Q: The target is the bacterial thiamine biosynthesis protein ThiS: MSALPVIQTGAEMKINVEFVGAISCGPHQKKQDFDVNDKASVRDFLETLHFDKAHLDFIQVVKNGTRCAHSDALKAGDRLELMLMVGGG

The starting minibinder is: DIPFEIKREGSNLSEKEFKFFKRIARKFFRKYYKEFKKKGAKKVDAYYSNLKGKKFVAFVYEDKNGYPKLFPVEYTDLDQ

In silico complex, binder last:
């Protein structure tokens, strides 16, 4: 009998996410950790939150204090702030 | 009835522009009321948004499963 197979670890990483201002966190905590695939983009993560894909342009992401593109890669320990792109004139 | 609130957060609309926005937001809320009911919205907030030069009433609510939803409706200065 072989040993139990080693289950691959490190395929997921933790990020900290805050839902800021107008954007509702729904069933999530206003600040909480999420487990994401270690190759996930910001867009990949946003799509797990059940936002309609057609409306993603209205969601601004600030990663580690700097506005980022949805195509940006995530890293373990990233801090994201999600907010509606409200304002202007 | 679904509670409805118009928010100024983040906007730099003048008082005149915000008054117009509020009128449009109320009009659109009434227009889409049945859709919000169908989705199970317990409260609807309206925010101003300018995205790529277009103006929107961005409605925000939680659906019947508690998930955040966004329902943007474009408007122009020609809307009443």
């Amino acid at each position: 009998m072989s040993a139990l197979p080693v289950i691959q670890t490190g395929a997921e990483m933790k990020i900290n996410v805050e839902f800021v201002g107008a954007i509702s966190c729904g069933p999530h905590q206003k600040k909480q950790d999420f487990d994401v695939n270690d190759k996930a983009s910001v867009r990949d993560f946003l799509e797990t939150l059940h936002f309609d894909k057609a409306h993603l342009d209205f969601i601004q992401v600030v990663k580690n204090g700097t506005r980022c593109a949805h195509s940006d890669a995530l890293k373990a320990g990233d801090r994201l702030e999600l907010m509606l792109m409200v304002g202007g004139g | 009835d679904i509670p409805f609130e118009i928010k100024r957060e983040g906007s730099n609309l003048s008082e005149k522009e915000f008054k117009f926005f509020k009128r449009i937001a109320r009009k659109f809320f009434r227009k889409y009321y049945k859709e919000f009911k169908k989705k199970g919205a317990k409260k609807v907030d309206a925010y101003y948004s300018n995205l790529k030069g277009k103006k929107f009433v961005a409605f925000v609510y939680e659906d019947k499963n508690g998930y955040p939803k966004l329902f943007p409706v474009e408007y122009t200065d020609l809307d009443q």

A: None of these binders has been made or tested; all structures and binding effects are predictions.

Q: The first step changes the binder's S to T at position 49, Y to M at 67 and P to A at 72. These strand residues touch target F58 and M85, P27 and H50, and H55 and F58, respectively. What is that likely to do to binding?

A: Likely diminish it. No reliable bound structure is predicted, so no single replacement can be blamed. The starting design remains the current lead.

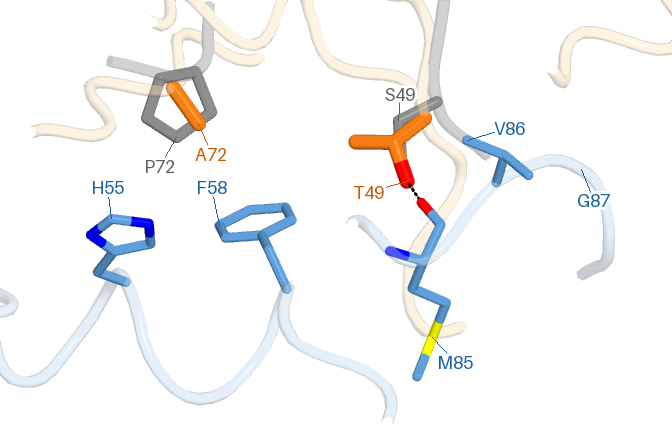
S to T at 49 and P to A at 72, with old side chains gray, new ones orange and target residues, including H55, F58 and M85, blue. Here and below, any dashes link polar atoms that lie close in one sampled model; only those that persist from model to model count as bonds in the text.

Q: Does F to Y at position 28, in the binder's first helix and without lasting target contact, help or harm?

A: Neither, really, by prediction. Tyrosine also stays clear of the target, which probably explains it. The binder keeps F28.

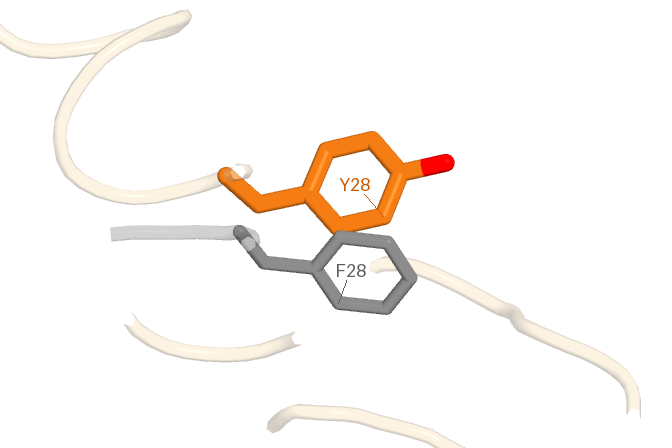
F to Y at 28, with no target residue near enough to show.

Q: Suppose we introduce A to L at position 58, in strand 3, where alanine has no consistent target contact. What happens?

A: Predicted binding increases greatly, making this the current lead. Leucine rests against target F58 and L84, while binder L70 trades target F58 for F51 and H55. The larger side chain probably fills a hydrophobic gap.

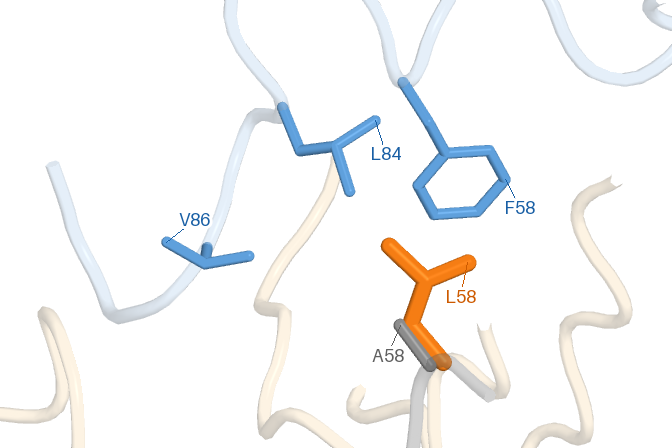
A to L at 58, near target F58, L84 and V86.

Q: Binder P68, in strand 4, touches target S24, G26 and F51. With P to Q there, do we lose affinity?

A: No, we are predicted to gain it, and Q68 is kept. Glutamine touches target I23, S24 and F51 and hydrogen-bonds to the backbone of A22 and S24. Those bonds may outweigh the one binder E62 loses to target S24.

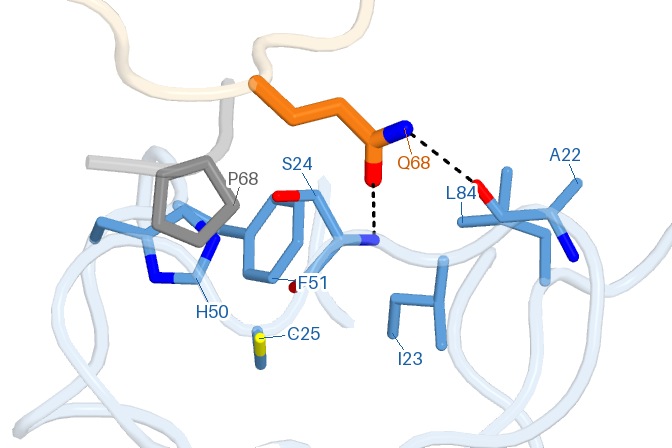
P to Q at 68, near target A22, I23, S24 and F51.

Q: Next, Q68 returns to P, alongside N to E at 50, which contacts target G87 and G88, and F to Y at 56, which touches target F58. Is binding stronger than the current lead's?

A: No, modelled binding weakens. Binder E50 retains the backbone bond to target G87, and Y56 still meets target F58. Proline gives up glutamine's hydrogen bonds, a plausible cause given the previous step, though the other replacements may contribute.

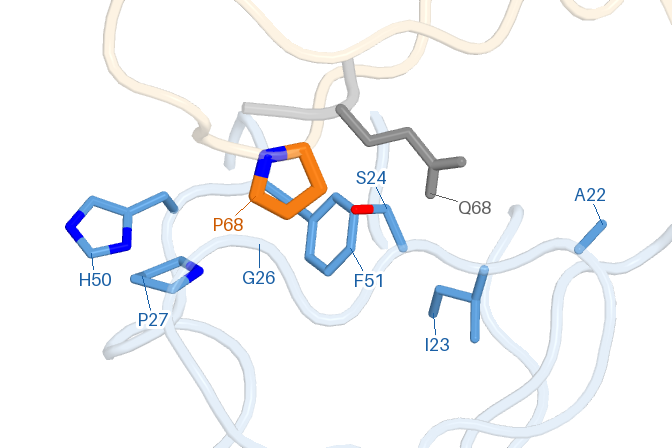
Q to P at 68, near target S24, G26 and F51.

Q: What does P to M at position 72, the strand 4 residue against target H55 and F58, do to affinity?

A: It lowers predicted affinity sharply. Methionine reaches only F58, and binder Y67 loses target P27 and H50. Proline's compact, rigid ring may help seat this whole strand.

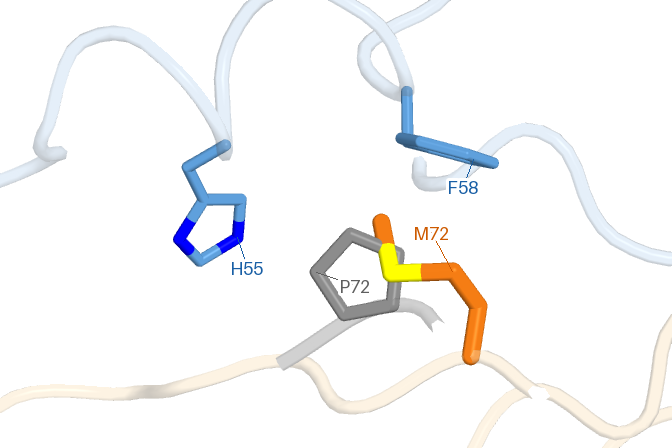
P to M at 72, near target H55 and F58.

Q: Binder L70, also in strand 4, nestles among target F51, H55 and L84, its backbone bonding to H55. What is L to Y likely to do?

A: Likely diminish binding a great deal. Tyrosine keeps those contacts and adds target I59, but binder Q68 loses target I23 and F51. The bulky ring may disturb the neighbouring fit.

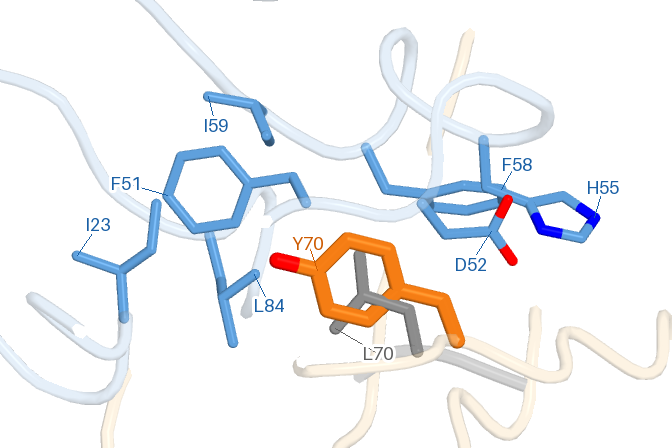
L to Y at 70, near target F51, H55, I59 and L84.

Q: Tell me plainly whether Y to I at position 67, where the ring lies against target P27 and H50, helps or harms.

A: It harms predicted binding. Isoleucine only grazes H50, and binder residues 68 to 70 lose contacts with target H50 or F51. The flat ring seems to support its neighbours too.

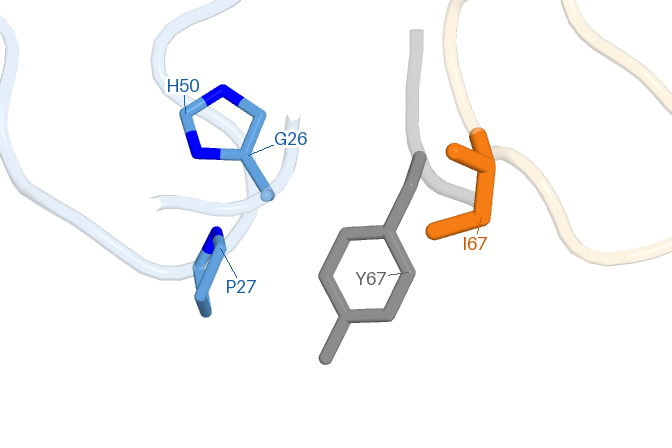
Y to I at 67, near target P27 and H50.

Q: Take G to N at 10, Y to T at 48 and Q to I at 68. Binder loop residue G10 brushes target V86 to G88, Y48 in strand 2 pairs with target G87, and Q68 bonds to target A22 and S24. What happens?

A: Computed binding increases, and all three enter the current lead. N10 meets target V86, T48 keeps the backbone pairing, and I68 touches target I23 and C25 while its backbone bonds to H50. This step cannot separate their contributions.

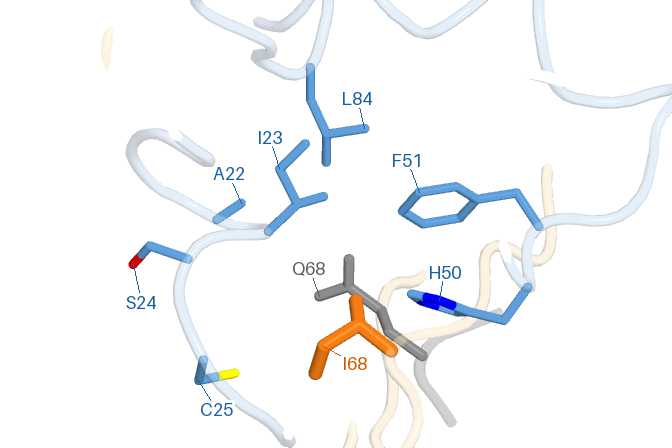
Q to I at 68, near target I23, C25 and H50.

Q: Binder E9 skims target V86, Y47 covers target A22 and V86, and K69 bonds to target H50's backbone. With E to M at 9, Y to L at 47 and K to Y at 69, do we lose affinity?

A: Yes, expected affinity falls steeply. The complex is too uncertain for its contacts to explain why.

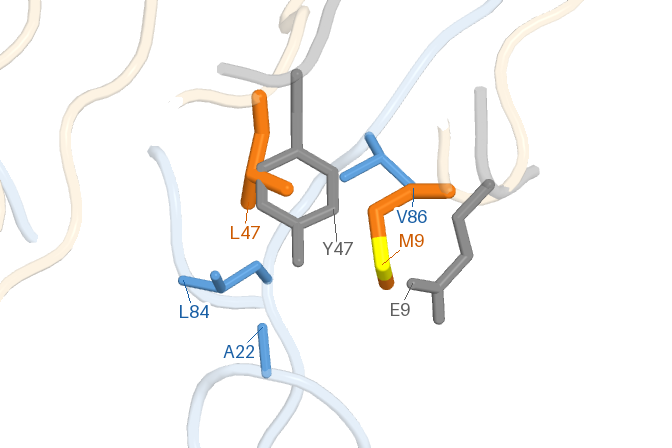
Y to L at 47 and E to M at 9, near target A22, L84 and V86.

Q: Does I to P at position 68 alone, replacing the side chain on target I23 and C25, strengthen binding?

A: No, predicted binding weakens. Proline lies against target S24, G26 and F51 instead, and binder E62 bonds to S24 again. Losing isoleucine's hydrophobic contacts and backbone bond may be the cost.

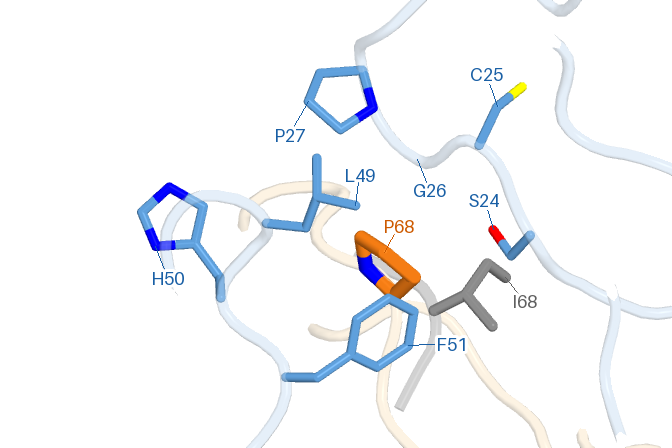
I to P at 68, near target S24, G26 and F51.

Q: What does T to Y at position 48, paired with target G87, do to affinity?

A: Nothing meaningful in the prediction, so T48 stays. Tyrosine makes the same backbone bond, which probably matters more than either side chain.

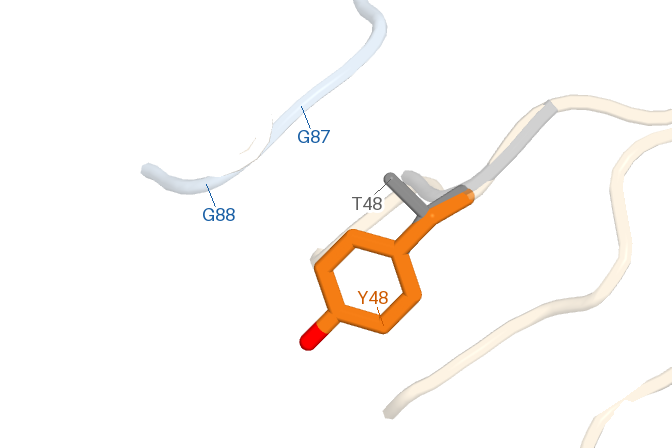
T to Y at 48, near target G87 and G88.

Q: And I to Q at position 68, again starting from contacts with target I23 and C25: what is the likely effect?

A: Likely none, and I68 stays. Glutamine regains its bonds to the target backbone at A22 and S24, suggesting that polar and hydrophobic contacts can serve similarly here. These two neutral reversions hint that N10 matters in the earlier gain, but no variant changes it alone.

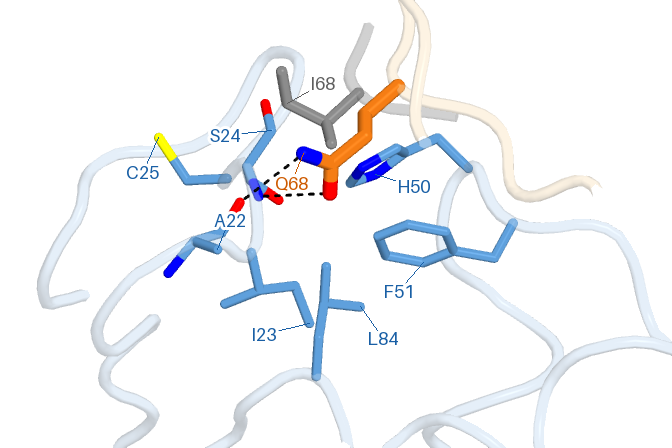
I to Q at 68, near target A22, I23 and S24.

Q: Now E to L at 62 accompanies I to P at 68. Binder E62, in strand 3, has no stable contact at this point, while I68 touches target I23 and C25. Help or harm?

A: The pair is predicted to help and joins the current lead. L62 meets target C25, and P68 now touches target I23, C25, H28 and H50, with a backbone bond to H50. Since proline alone does worse, leucine probably enables this fit by removing a charge and glutamate's competing bond to target S24.

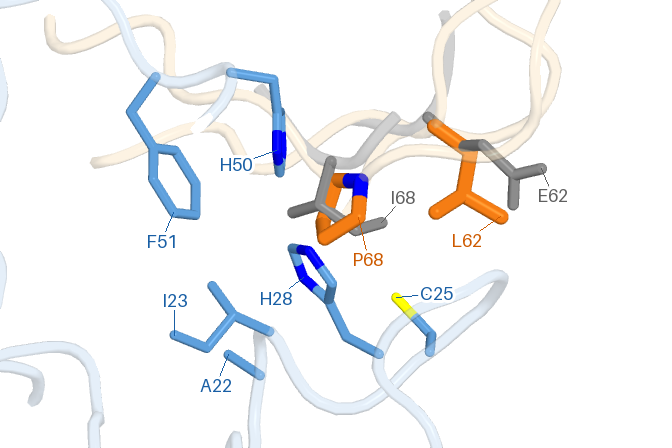
E to L at 62 and I to P at 68, near target I23, C25, H28 and H50.

Q: Suppose that proline, with those contacts, changes from P to H at position 68. What happens?

A: Modelled binding decreases. Histidine makes only glancing contacts, and binder L62 loses target C25. The larger polar ring may fit poorly between these target loops.

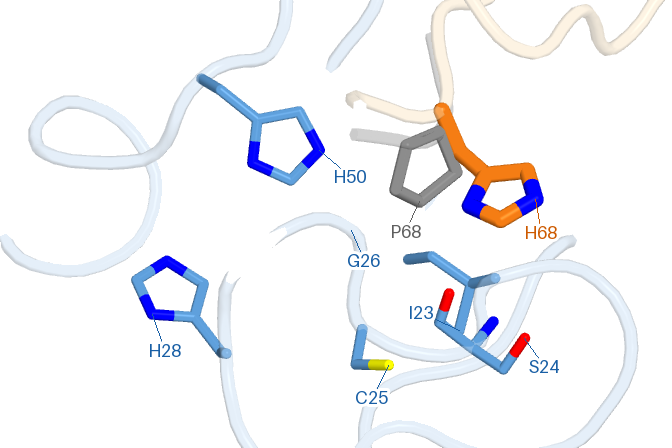
P to H at 68, near target C25, H28 and H50.

Q: Consider Y to R at 67, L to V at 70 and P to I at 72, which together cover target P27, H50, F51, H55, F58 and L84. Do we lose affinity?

A: Yes, predicted affinity drops heavily, and no dependable binding arrangement emerges. Earlier losses at each position suggest that any of the three could contribute.

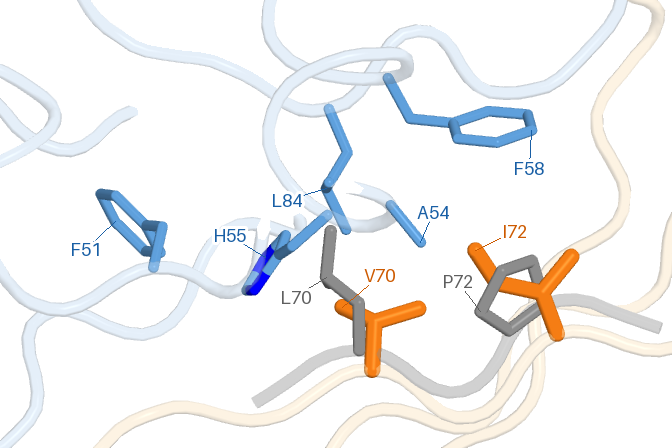
L to V at 70 and P to I at 72, near target F51, H55, F58 and L84.

Q: Binder N50 now only brushes the target's tail, while L70 sits against target F51, H55 and L84. Does N to E at 50 with L to I at 70 give stronger binding?

A: No, computed binding is much weaker. E50 remains peripheral, and I70 keeps leucine's partners while adding target F58. The contacts don't explain the loss, and neither replacement is isolated.

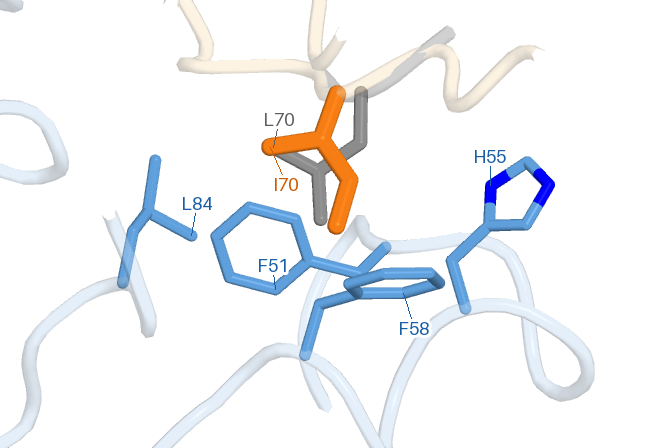
L to I at 70, near target F51, H55, F58 and L84.

Q: What does L to T at position 70 alone, in that same patch, do to affinity?

A: It lowers predicted affinity greatly. Threonine adds a hydrogen bond to target H55 but loses F51 and L84. One polar bond apparently cannot repay the lost hydrophobic packing.

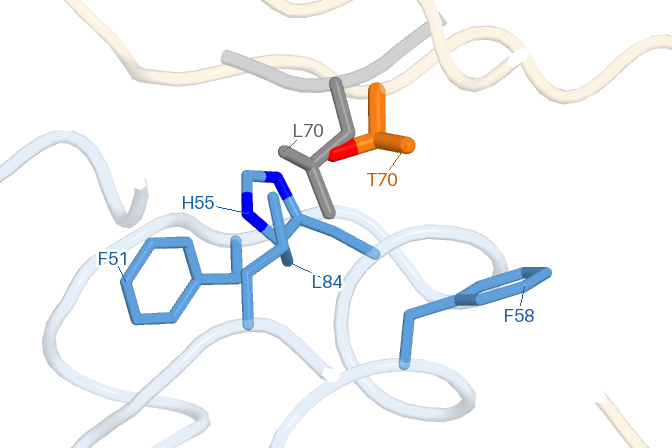
L to T at 70, near target F51, H55 and L84.

Q: Which design ranks highest overall?

A: The current lead, predicted to bind far better than the start. It carries G to N at 10, Y to T at 48, A to L at 58 and E to L at 62, with proline restored at 68: DIPFEIKRENSNLSEKEFKFFKRIARKFFRKYYKEFKKKGAKKVDAYTSNLKGKKFVLFVYLDKNGYPKLFPVEYTDLDQ

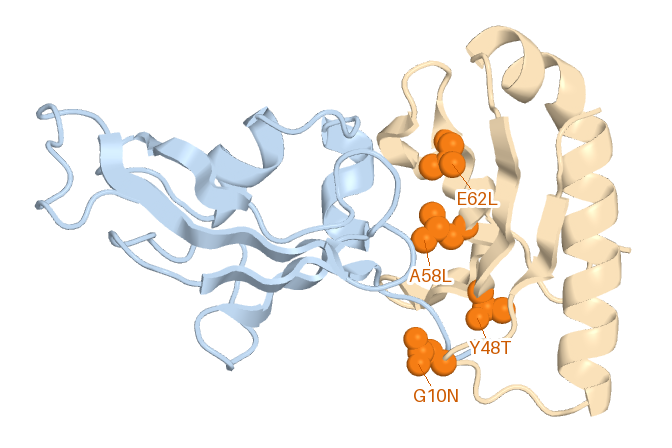
The final complex, with the target pale blue, the binder pale orange and side chains that differ from the start as orange spheres.

Q: What does this target want from a binder?

A: The predictions favor closely fitted hydrophobic side chains over target F51, H55, F58 and L84: leucine at binder positions 58 and 70, and proline at 72. For the target loops around C25 and H50, they favor tyrosine at 67 and leucine at 62 paired with proline at 68. With glutamate at 62, glutamine or isoleucine does better at 68. Along the target's tail, binder N10 and Y47 cover V86, while position 48 supplies a backbone bond with either threonine or tyrosine.

The predictions argue against tyrosine or threonine at 70, methionine at 72, isoleucine at 67 and histidine at 68. An added contact is no guarantee of a gain, so judge each replacement together with its neighbours.